The target is shikimate kinase, and the binder is a 63-residue minibinder.

Target sequence: MSKILLGFMGAGKTTVGRLLDPNFHDMDELIVNQIGMSINDFFAQEGEEAFRKIETATLESLLANQAKIISPGGGIVVNPHNRDLLEKNPYNIYLRVDFDTLYKRIENDLAMQRPLYLNNTREEFKKIFEARLPIYEKIATHIIDVAGKTPEEIAEIIRCL

Starting binder sequence: MKEFLEPKFALSKQGDEIILNFIYAYKKDDGKKYYDVLSAPVKNKEEAEKKKEEFLKEYEKLK

Folding the sequences together gives this model.
């Protein structure tokens, strides 16, 4: 059964995923390899709708092949079809973090600065976060509050599921 | 209301250290499981058993 790591960008999904599986690749990495360009460039060139179709196809493939760890990008919940796919999975593990902690992590790490951060003010980004939060909580089956925990501790919780 | 689930102890390795992890969870009225962990380095089996007792005592305060 696949363990799906849910959370907004900056919640630590990639770090935790790599601790769980040394050969781990998150979904955004898999998509970048497939499309041959950055996600930012793909959005500019082909549009968001084209990216969401690839994202859905990637998620479907990982579920069908029973990948052990799946780490979707933070925007996976935007498309209702993806939400339906996730809701069928019994291990939806939400790495939960408050907005202020999350935003500070993104500000301090250029690698985390994705289009959502770059194209929005802090208040616009907060509104997007608040809109997605209840969707993550609805889909989640297992919740881990990440504040005060090391990535190693979070990984150990997940190994014991 | 919180319904506490059966907790688990697990040893892990972090560099040269052995870590005792105490993993516990509870289920809320929303039907979801909430997980947390207490961790400490331990040098040997005797120290691990003492730490288990400390974690269980702390856990009883949380329930």
């Amino acid at each position: 059964m696949s363990k799906i790591l849910l959370g907004f960008m900056g919640a630590g999904k990639t770090t935790v995923g790599r601790l769980l599986d040394p050969n781990f690749h998150d979904m955004d990495e898999l998509i970048v390899n497939q499309i041959g360009m950055s996600i930012n460039d793909f959005f500019a060139q082909e549009g968001e709708e084209a990216f969401r179709k690839i994202e859905t196809a990637t998620l479907e493939s990982l579920l069908a092949n029973q990948a052990k760890i799946i780490s979707p990008g933070g925007g996976i919940v935007v498309n209702p079809h993806n939400r339906d796919l996730l809701e069928k999975n019994p291990y939806n593990i939400y790495l939960r973090v408050d907005f202020d902690t999350l935003y500070k992590r993104i500000e301090n790490d250029l690698a985390m600065q994705r289009p959502l951060y770059l194209n929005n003010t802090r208040e616009e980004f907060k509104k997007i976060f608040e809109a997605r939060l209840p969707i993550y909580e609805k889909i989640a089956t297992h919740i881990i509050d990440v504040a005060g925990k090391t990535p190693e501790e979070i990984a150990e919780i997940i190994r014991c599921l | 209301m919180k319904e506490f689930l059966e907790p688990k102890f697990a040893l892990s390795k972090q560099g040269d250290e052995i870590i005792l992890n105490f993993i516990y969870a509870y289920k809320k009225d929303d039907g979801k499981k909430y997980y947390d962990v207490l961790s400490a380095p331990v040098k040997n089996k005797e120290e691990a058993e003492k730490k288990k007792e400390e974690f269980l005592k702390e856990y009883e305060k949380l329930k």

Every complex discussed here was modelled on a computer, and every binding outcome is a prediction drawn from those models, not a laboratory measurement.

## Variant 1: p.Val37Ala

The p.Val37Ala variant looked like a far worse binder than the starting design in the predictions, so the start remained the current lead. Position 37 is on the binder's third strand. Val37 had packed against Lys149, Glu153 and Ile157 of the target; Ala37 reached only Ile157. The neighbouring binder residue Asp36 also lost its packing on Lys149, and binder Lys28 came near target Arg96, a like charge. The likely reason is size: alanine has too little side chain to cover this patch.

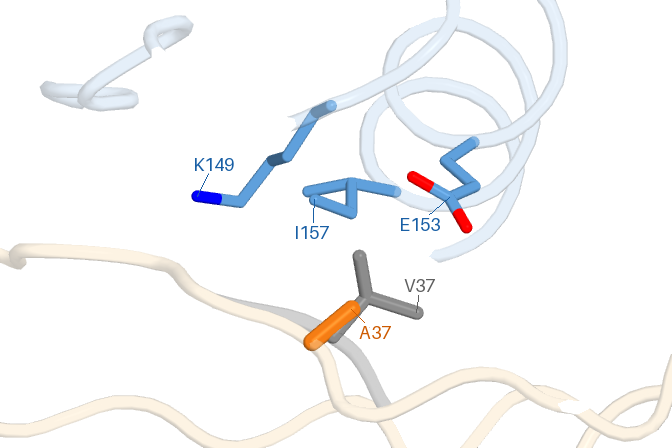
Close-up of p.Val37Ala, with the old side chain in gray, the new one in orange and target residues Lys149, Glu153 and Ile157 in blue. These views use one predicted model apiece and draw its polar contacts as dashes; the description keeps to bonds found in a majority of the models.

## Variant 2: p.Lys8Trp

For p.Lys8Trp, the model expected binding to hold, and the current lead was kept. Lys8, on the first strand, had used its side chain to hydrogen-bond to the backbone of target Cys160. Trp8 gave up that bond and packed on Cys160 instead, while binder Ile23 lost its own packing there. A large aromatic contact may have roughly made up for the missing polar one.

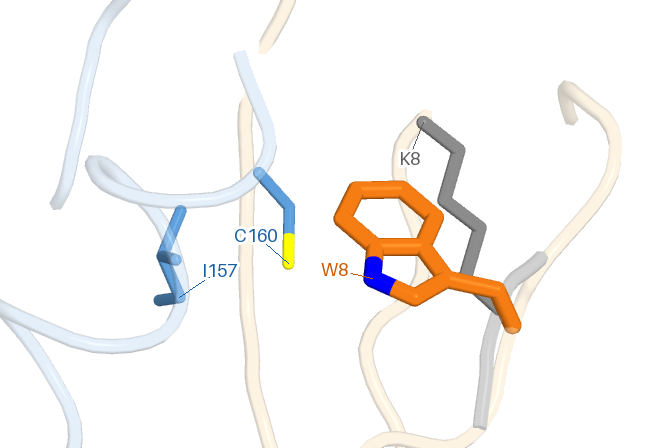
Close-up of p.Lys8Trp beside target residues Ile157 and Cys160.

## Variant 3: p.Tyr35Leu + p.Val37Gln

Binding to the target after p.Tyr35Leu + p.Val37Gln was predicted to be unchanged, tentatively, and the lead stayed as it was. Both positions are on strand 3. Leu35 kept Tyr35's packing on target His142, Ile157 and Leu161, added Ile144, and retained the backbone hydrogen bond with Ile143. Gln37 kept all three of Val37's contacts and gained a hydrogen bond to Glu153, but binder Ser39 lost its bond to that same residue. Gains and losses may have offset each other, though the pair cannot show what either mutation did alone.

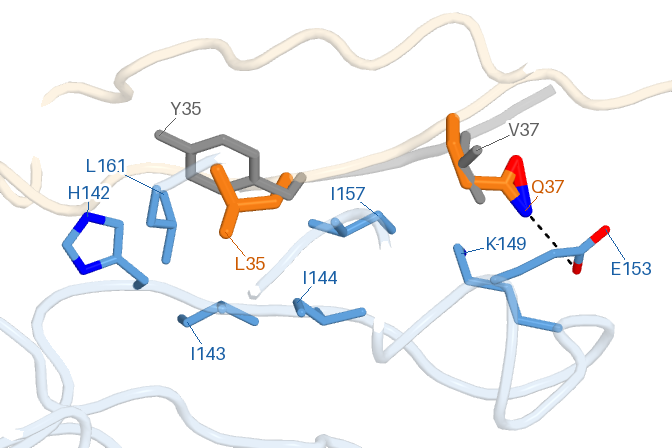
Close-up of p.Tyr35Leu + p.Val37Gln with target residues His142, Ile143, Ile144, Lys149, Glu153, Ile157 and Leu161.

## Variant 4: p.Gln14Ile

The p.Gln14Ile variant looked like neither a better nor a worse binder than the current lead, by prediction, and was not carried forward. Gln14, on strand 1, had packed on target Glu152, and so did Ile14. With a single contact that survived the swap, this position probably asks little of side-chain polarity.

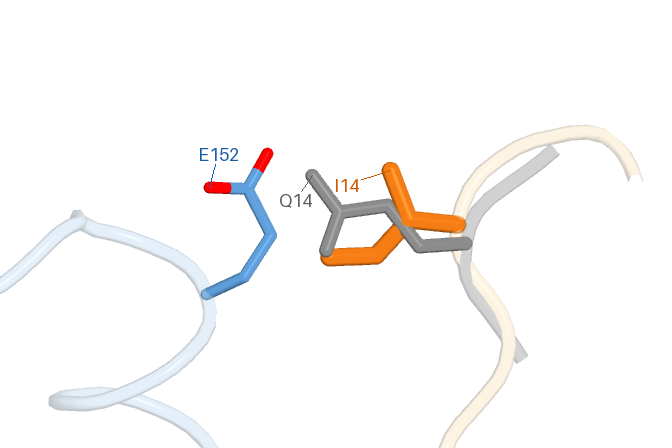
Close-up of p.Gln14Ile beside target residue Glu152.

## Variant 5: p.Asp36Lys

For p.Asp36Lys, the model expected binding to fall a long way, and the lead was retained. Asp36, on strand 3, had formed a salt bridge with target Lys149 and packed against it. The model could not place Lys36 reliably, so its new contacts cannot be read. Charge offers a plausible reason: the mutation swapped an attractive pairing with Lys149 for a repulsive one.

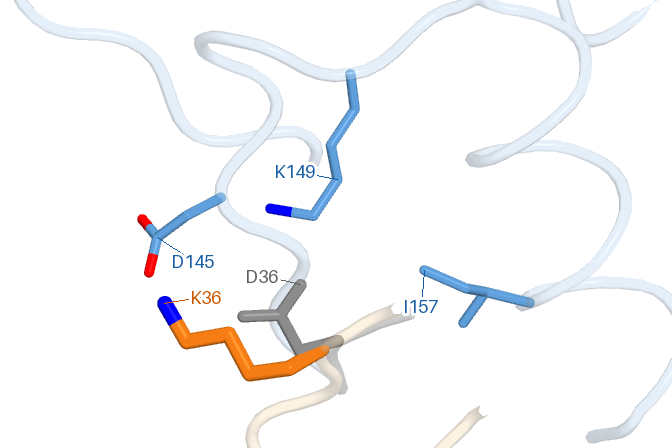
Close-up of p.Asp36Lys with target residues Asp145, Lys149 and Ile157.

## Variant 6: p.Lys32Arg + p.Tyr34Ile

Binding to the target after p.Lys32Arg + p.Tyr34Ile was predicted to be strongly reduced, and the lead did not change. Lys32, on strand 3, had hydrogen-bonded through its side chain to the backbone of target Glu137, Lys138 and Ala140. Arg32 kept only the Glu137 bond, although it added a salt bridge with that residue. Ile34 still packed on Ile143, as Tyr34 had. Nearby, binder Lys33 lost its backbone bond with Thr141 and its packing on His142. Losing several polar contacts may have outweighed the new salt bridge, but the two mutations cannot be separated.

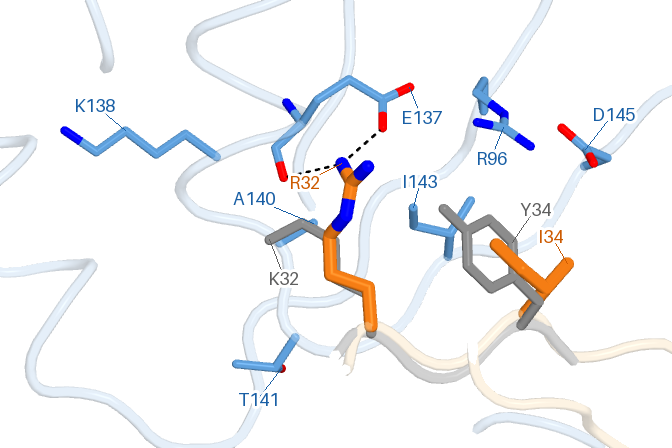
Close-up of p.Lys32Arg + p.Tyr34Ile with target residues Arg96, Glu137, Lys138, Ala140, Thr141, Ile143 and Asp145.

## Variant 7: p.Met1Gly + p.Val37Ile

The p.Met1Gly + p.Val37Ile variant looked like a better binder than the current lead in the predictions, and it became the new lead. Residue 1, in a loop, had no steady contact with the target before or after. Ile37 kept Val37's packing on Lys149, Glu153 and Ile157 and added Glu156. The slightly larger greasy side chain probably covered more of the patch, although the pair was not tested apart.

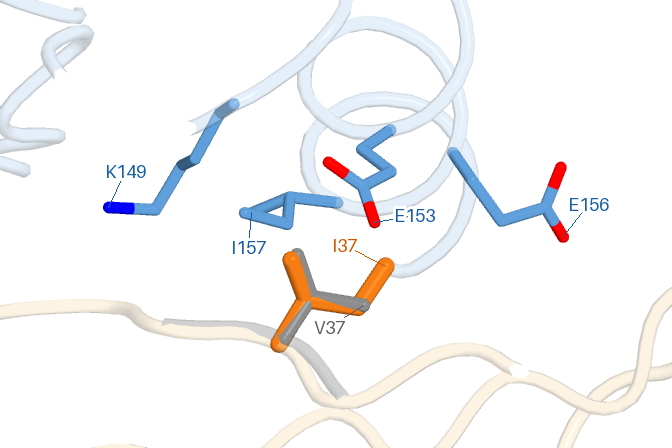
Close-up of p.Val37Ile with target residues Lys149, Glu153, Glu156 and Ile157.

## Variant 8: p.Asp36Ile + p.Ile37Phe

For p.Asp36Ile + p.Ile37Phe, the model expected binding to fall steeply, so the lead was kept. The current lead had Asp36 in a salt bridge with target Lys149 and Ile37 packed on Lys149, Glu153, Glu156 and Ile157. Neither new side chain could be placed with confidence. Isoleucine carries no charge to pair with Lys149, which may account for part of the loss; what Phe37 contributed remains open.

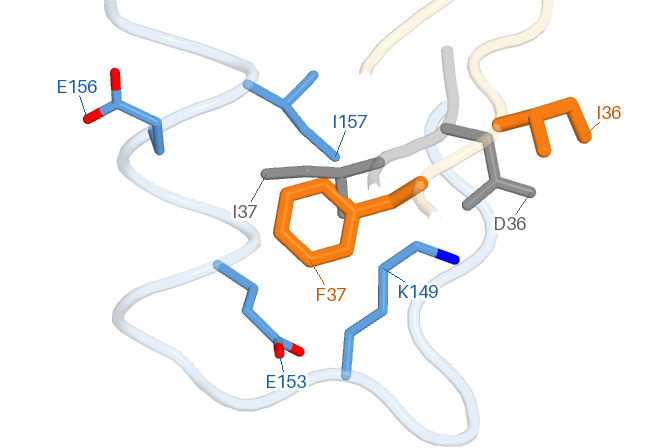
Close-up of p.Asp36Ile + p.Ile37Phe with target residues Lys149, Glu153, Glu156 and Ile157.

## Variant 9: p.Tyr34Ser

Binding to the target after p.Tyr34Ser was predicted to be strongly reduced, and the lead stayed in place. Tyr34 had packed on target Ile143, whereas Ser34 made only marginal contact with Ile143 and Arg96. Binder Lys33 lost its backbone bond with Thr141 and its packing on His142, and Ser39 lost its hydrogen bond to Glu153. Serine is probably too small and too polar to replace an aromatic ring against Ile143.

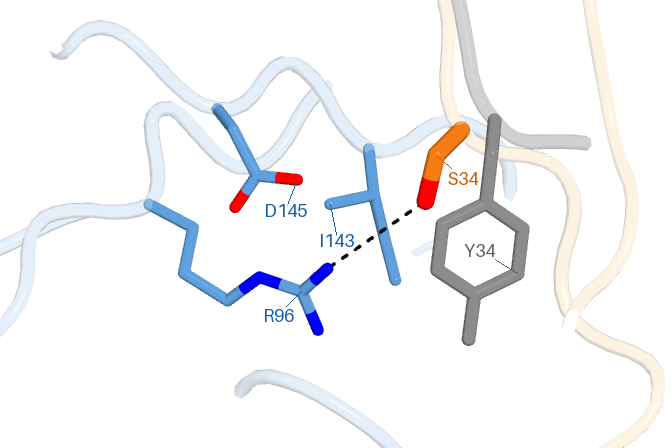
Close-up of p.Tyr34Ser with target residues Arg96, Ile143 and Asp145.

## Variant 10: p.Ile23Leu

The p.Ile23Leu variant looked like neither a better nor a worse binder than the current lead, by prediction, and was set aside. On strand 2, Leu23 packed on target Glu156, Ile157 and Cys160 just as Ile23 had. The two side chains are similar in size and greasiness, which fits the result. Binder Lys33 again lost its contacts with Thr141 and His142, so that loss need not be costly by itself.

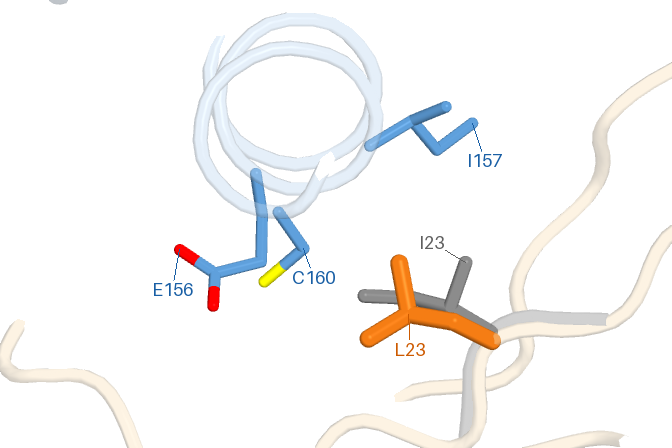
Close-up of p.Ile23Leu with target residues Glu156, Ile157 and Cys160.

## Variant 11: p.Lys32Arg + p.Ser39Lys

For p.Lys32Arg + p.Ser39Lys, the model expected binding to fall greatly, and the lead was unchanged. Lys32 had bonded to the backbone of target Glu137, Lys138 and Ala140, and Ser39 had packed on and hydrogen-bonded to Glu153. Neither replacement settled into a dependable position in the model. The contacts therefore do not explain the drop, which is surprising at position 39, where a positive charge near Glu153 might have seemed helpful.

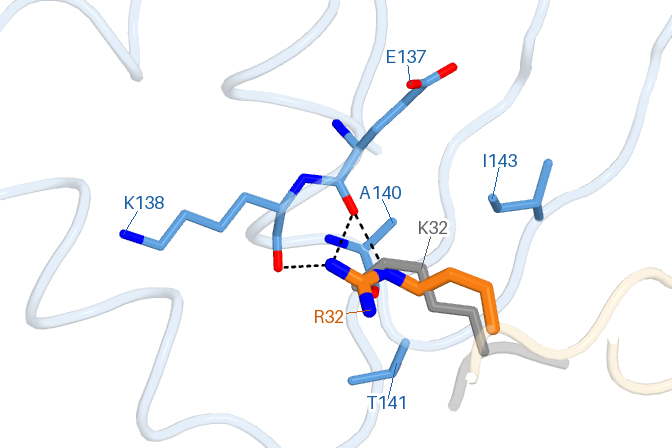
Close-up of p.Lys32Arg with target residues Glu137, Lys138, Ala140, Thr141 and Ile143.

## Variant 12: p.Lys8Glu + p.Ser39Gly

Binding to the target after p.Lys8Glu + p.Ser39Gly was predicted to be reduced, tentatively, and the variant was not adopted. Glu8 lost the hydrogen bond to the Cys160 backbone and made only slight contact with that residue. Gly39 had no steady contact in place of Ser39's bond and packing on Glu153. Binder Gln14 also lost its packing on Glu152. Fewer polar contacts at two sites may explain the decline, without showing which site mattered more.

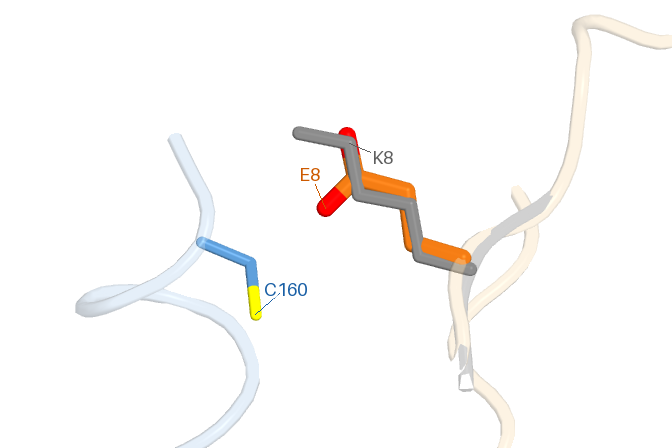
Close-up of p.Lys8Glu beside target residue Cys160.

## Variant 13: p.Ile37His + p.Ser39Ala

The p.Ile37His + p.Ser39Ala variant looked like a far worse binder than the current lead in the predictions, and the lead was kept. Ile37 had packed on target Lys149, Glu153, Glu156 and Ile157, and Ser39 had hydrogen-bonded to Glu153. Neither new side chain had a trustworthy placement. Histidine is more polar than isoleucine and may suit the greasy part of this patch poorly, but alanine's share is unknown.

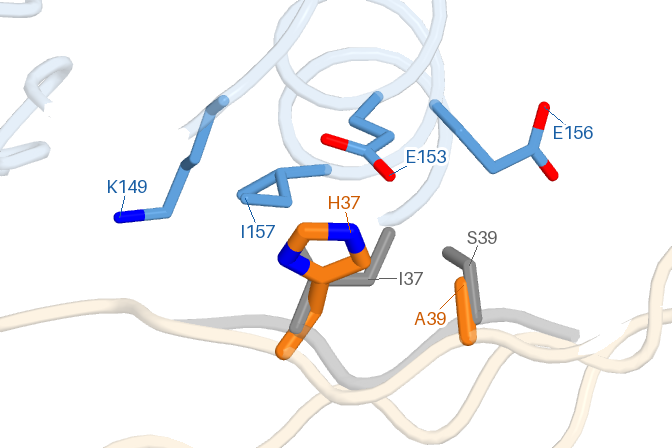
Close-up of p.Ile37His + p.Ser39Ala with target residues Lys149, Glu153, Glu156 and Ile157.

## Variant 14: p.Gln14Leu + p.Ile23Val

For p.Gln14Leu + p.Ile23Val, the model expected binding to hold, and the lead carried on unchanged. Leu14 packed on target Glu152, as Gln14 had. Val23 kept Ile157 and Cys160 but lost Glu156, in line with its smaller size. That small loss appeared tolerable in this pair.

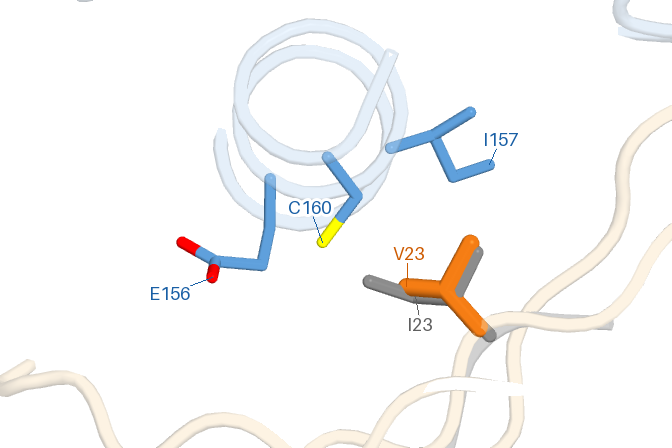
Close-up of p.Ile23Val with target residues Glu156, Ile157 and Cys160.

## Variant 15: p.Phe4Trp + p.Tyr35Ser

Binding to the target after p.Phe4Trp + p.Tyr35Ser was predicted to be improved, tentatively, and this variant became the new lead. Residue 4, in a loop, had no steady target contact before or after. Ser35 lost Tyr35's packing on His142, Ile157 and Leu161 but kept the backbone bond with Ile143. Binder Lys33 gained packing on Leu161, while Ile23 lost Glu156. On balance contacts were lost, so they do not explain the gain, and neither mutation can be credited.

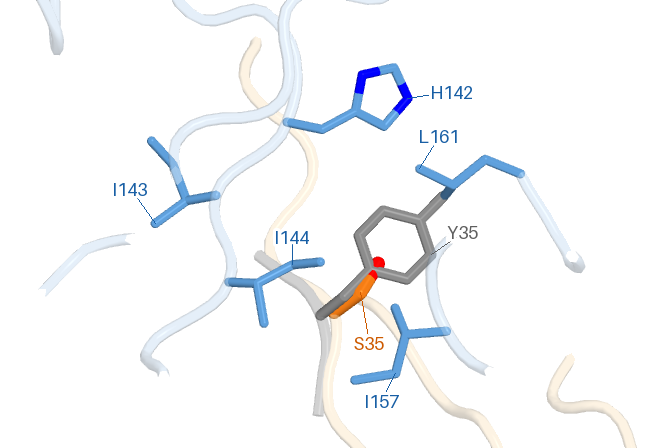
Close-up of p.Tyr35Ser with target residues His142, Ile143, Ile144, Ile157 and Leu161.

## Variant 16: p.Gln14Phe + p.Tyr34Lys

The p.Gln14Phe + p.Tyr34Lys variant looked like a worse binder than the current lead, by prediction, and the lead was retained. Phe14 still packed on target Glu152. Lys34 kept Ile143 and gained a salt bridge with Asp145, but it also sat close to Arg96. Repulsion between those two positive charges may have offset the new attraction, though Phe14 could also have played a part.

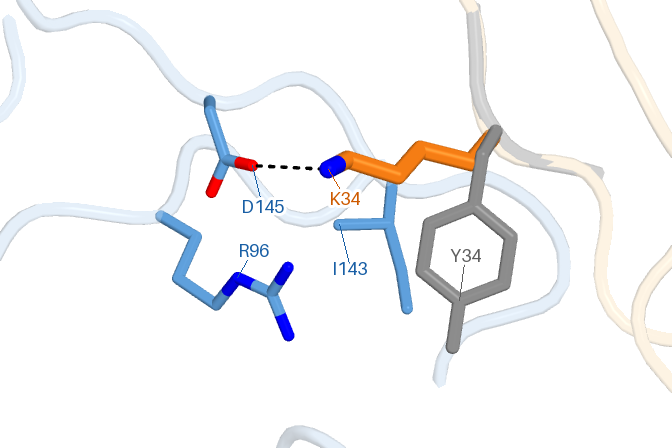
Close-up of p.Tyr34Lys with target residues Arg96, Ile143 and Asp145.

## Variant 17: p.Lys32Ala + p.Lys33Tyr

For p.Lys32Ala + p.Lys33Tyr, the model expected binding to fall, and the lead was not replaced. Ala32 still packed on target Ile143 but lost all the hydrogen bonds to the backbone of Glu137, Lys138 and Ala140. Tyr33 kept its backbone bonds with Thr141 and Ile143 and its packing on His142, but lost Leu161. Alanine has no polar group to replace those side-chain bonds, a likely though unisolated cause.

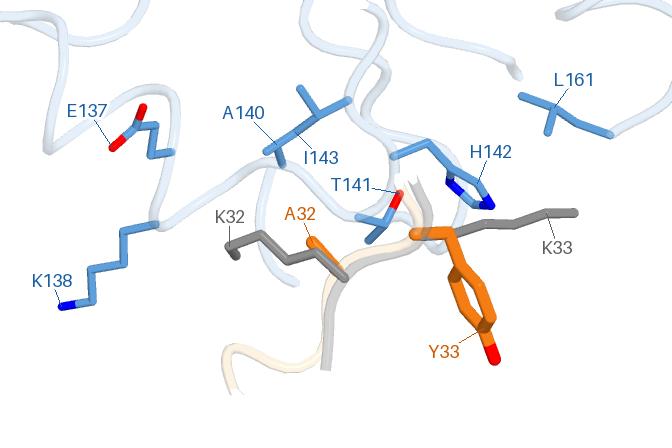
Close-up of p.Lys32Ala + p.Lys33Tyr with target residues Glu137, Lys138, Ala140, Thr141, His142, Ile143 and Leu161.

## Variant 18: p.Ala10Thr

Binding to the target after p.Ala10Thr was predicted to be improved, tentatively, and the variant became the new lead. Ala10, on strand 1, had only grazed target Glu156. Thr10 formed a hydrogen bond to it, and binder Ile23 regained its packing on the same residue. Threonine's hydroxyl, which alanine lacks, probably suited the charged Glu156.

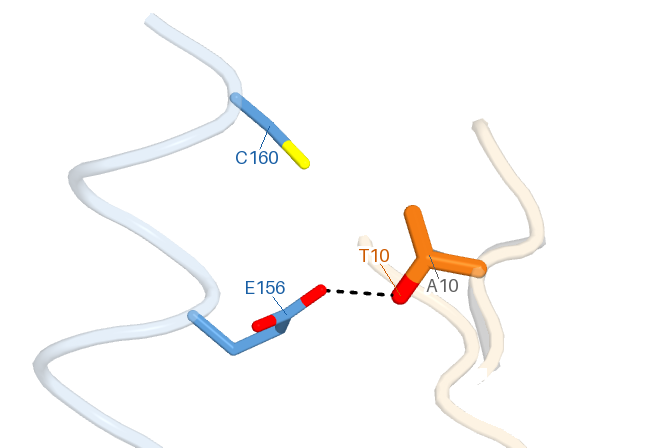
Close-up of p.Ala10Thr with target residues Glu156 and Cys160.

## Variant 19: p.Lys32Ile + p.Ser39Gly

The p.Lys32Ile + p.Ser39Gly variant looked like a worse binder than the current lead in the predictions, and it was not carried forward. Ile32 packed on target Glu137, His142 and Ile143 but lost Lys32's bonds to the backbone of Glu137, Lys138 and Ala140. Gly39 lost Ser39's contacts with Glu153. Greasy packing probably could not stand in for the lost polar contacts.

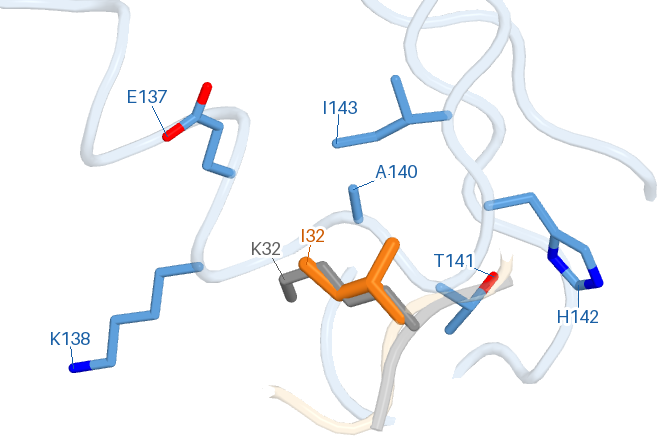
Close-up of p.Lys32Ile with target residues Glu137, Lys138, Ala140, Thr141, His142 and Ile143.

## The overall best and what this target wants

The best design overall was the p.Ala10Thr variant, which also carried p.Met1Gly, p.Val37Ile, p.Phe4Trp and p.Tyr35Ser. It was predicted to bind far better than the start.

Final binder sequence: GKEWLEPKFTLSKQGDEIILNFIYAYKKDDGKKYSDILSAPVKNKEEAEKKKEEFLKEYEKLK

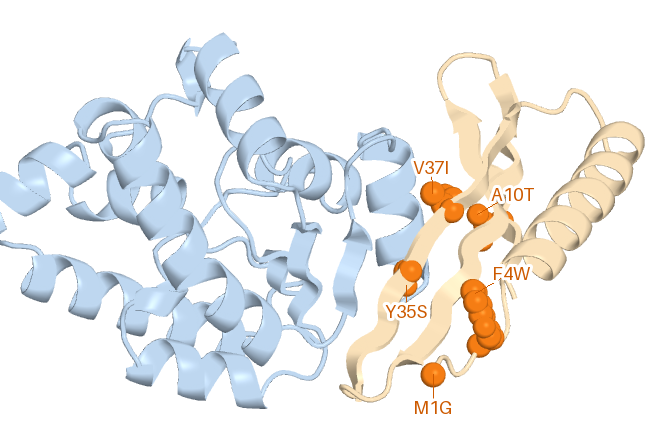
The whole final complex, with the target in pale blue, the binder in pale orange and the side chains that differ from the start as orange spheres.

The predictions favor a binder whose third strand carries most of the interface. Position 37 wants a mid-sized, greasy side chain against Lys149, Glu153, Glu156 and Ile157. Isoleucine appeared in a better pair and alanine alone was far worse; phenylalanine and histidine appeared only in far worse pairs. Glutamine held in its pair, so polarity there is not ruled out. Position 36 wants a negative charge facing Lys149, and lysine should be avoided.

Position 34 favors tyrosine against Ile143. Serine alone was far worse, while isoleucine and lysine came in losing pairs. Lysine at 32 is favored for its bonds to the target's backbone: arginine, alanine and isoleucine all accompanied declines, though never alone. Serine at 39, beside Glu153, is also worth keeping, with the same caution.

On strand 1, threonine at 10 is favored for its bond to Glu156. Position 8 accepted tryptophan, but glutamate came in a worse pair. Other sites look forgiving: 14 accepted isoleucine alone and leucine in a pair, 23 accepted leucine alone and valine in a pair, and 35 did without its large aromatic side chain while keeping its backbone bond to Ile143.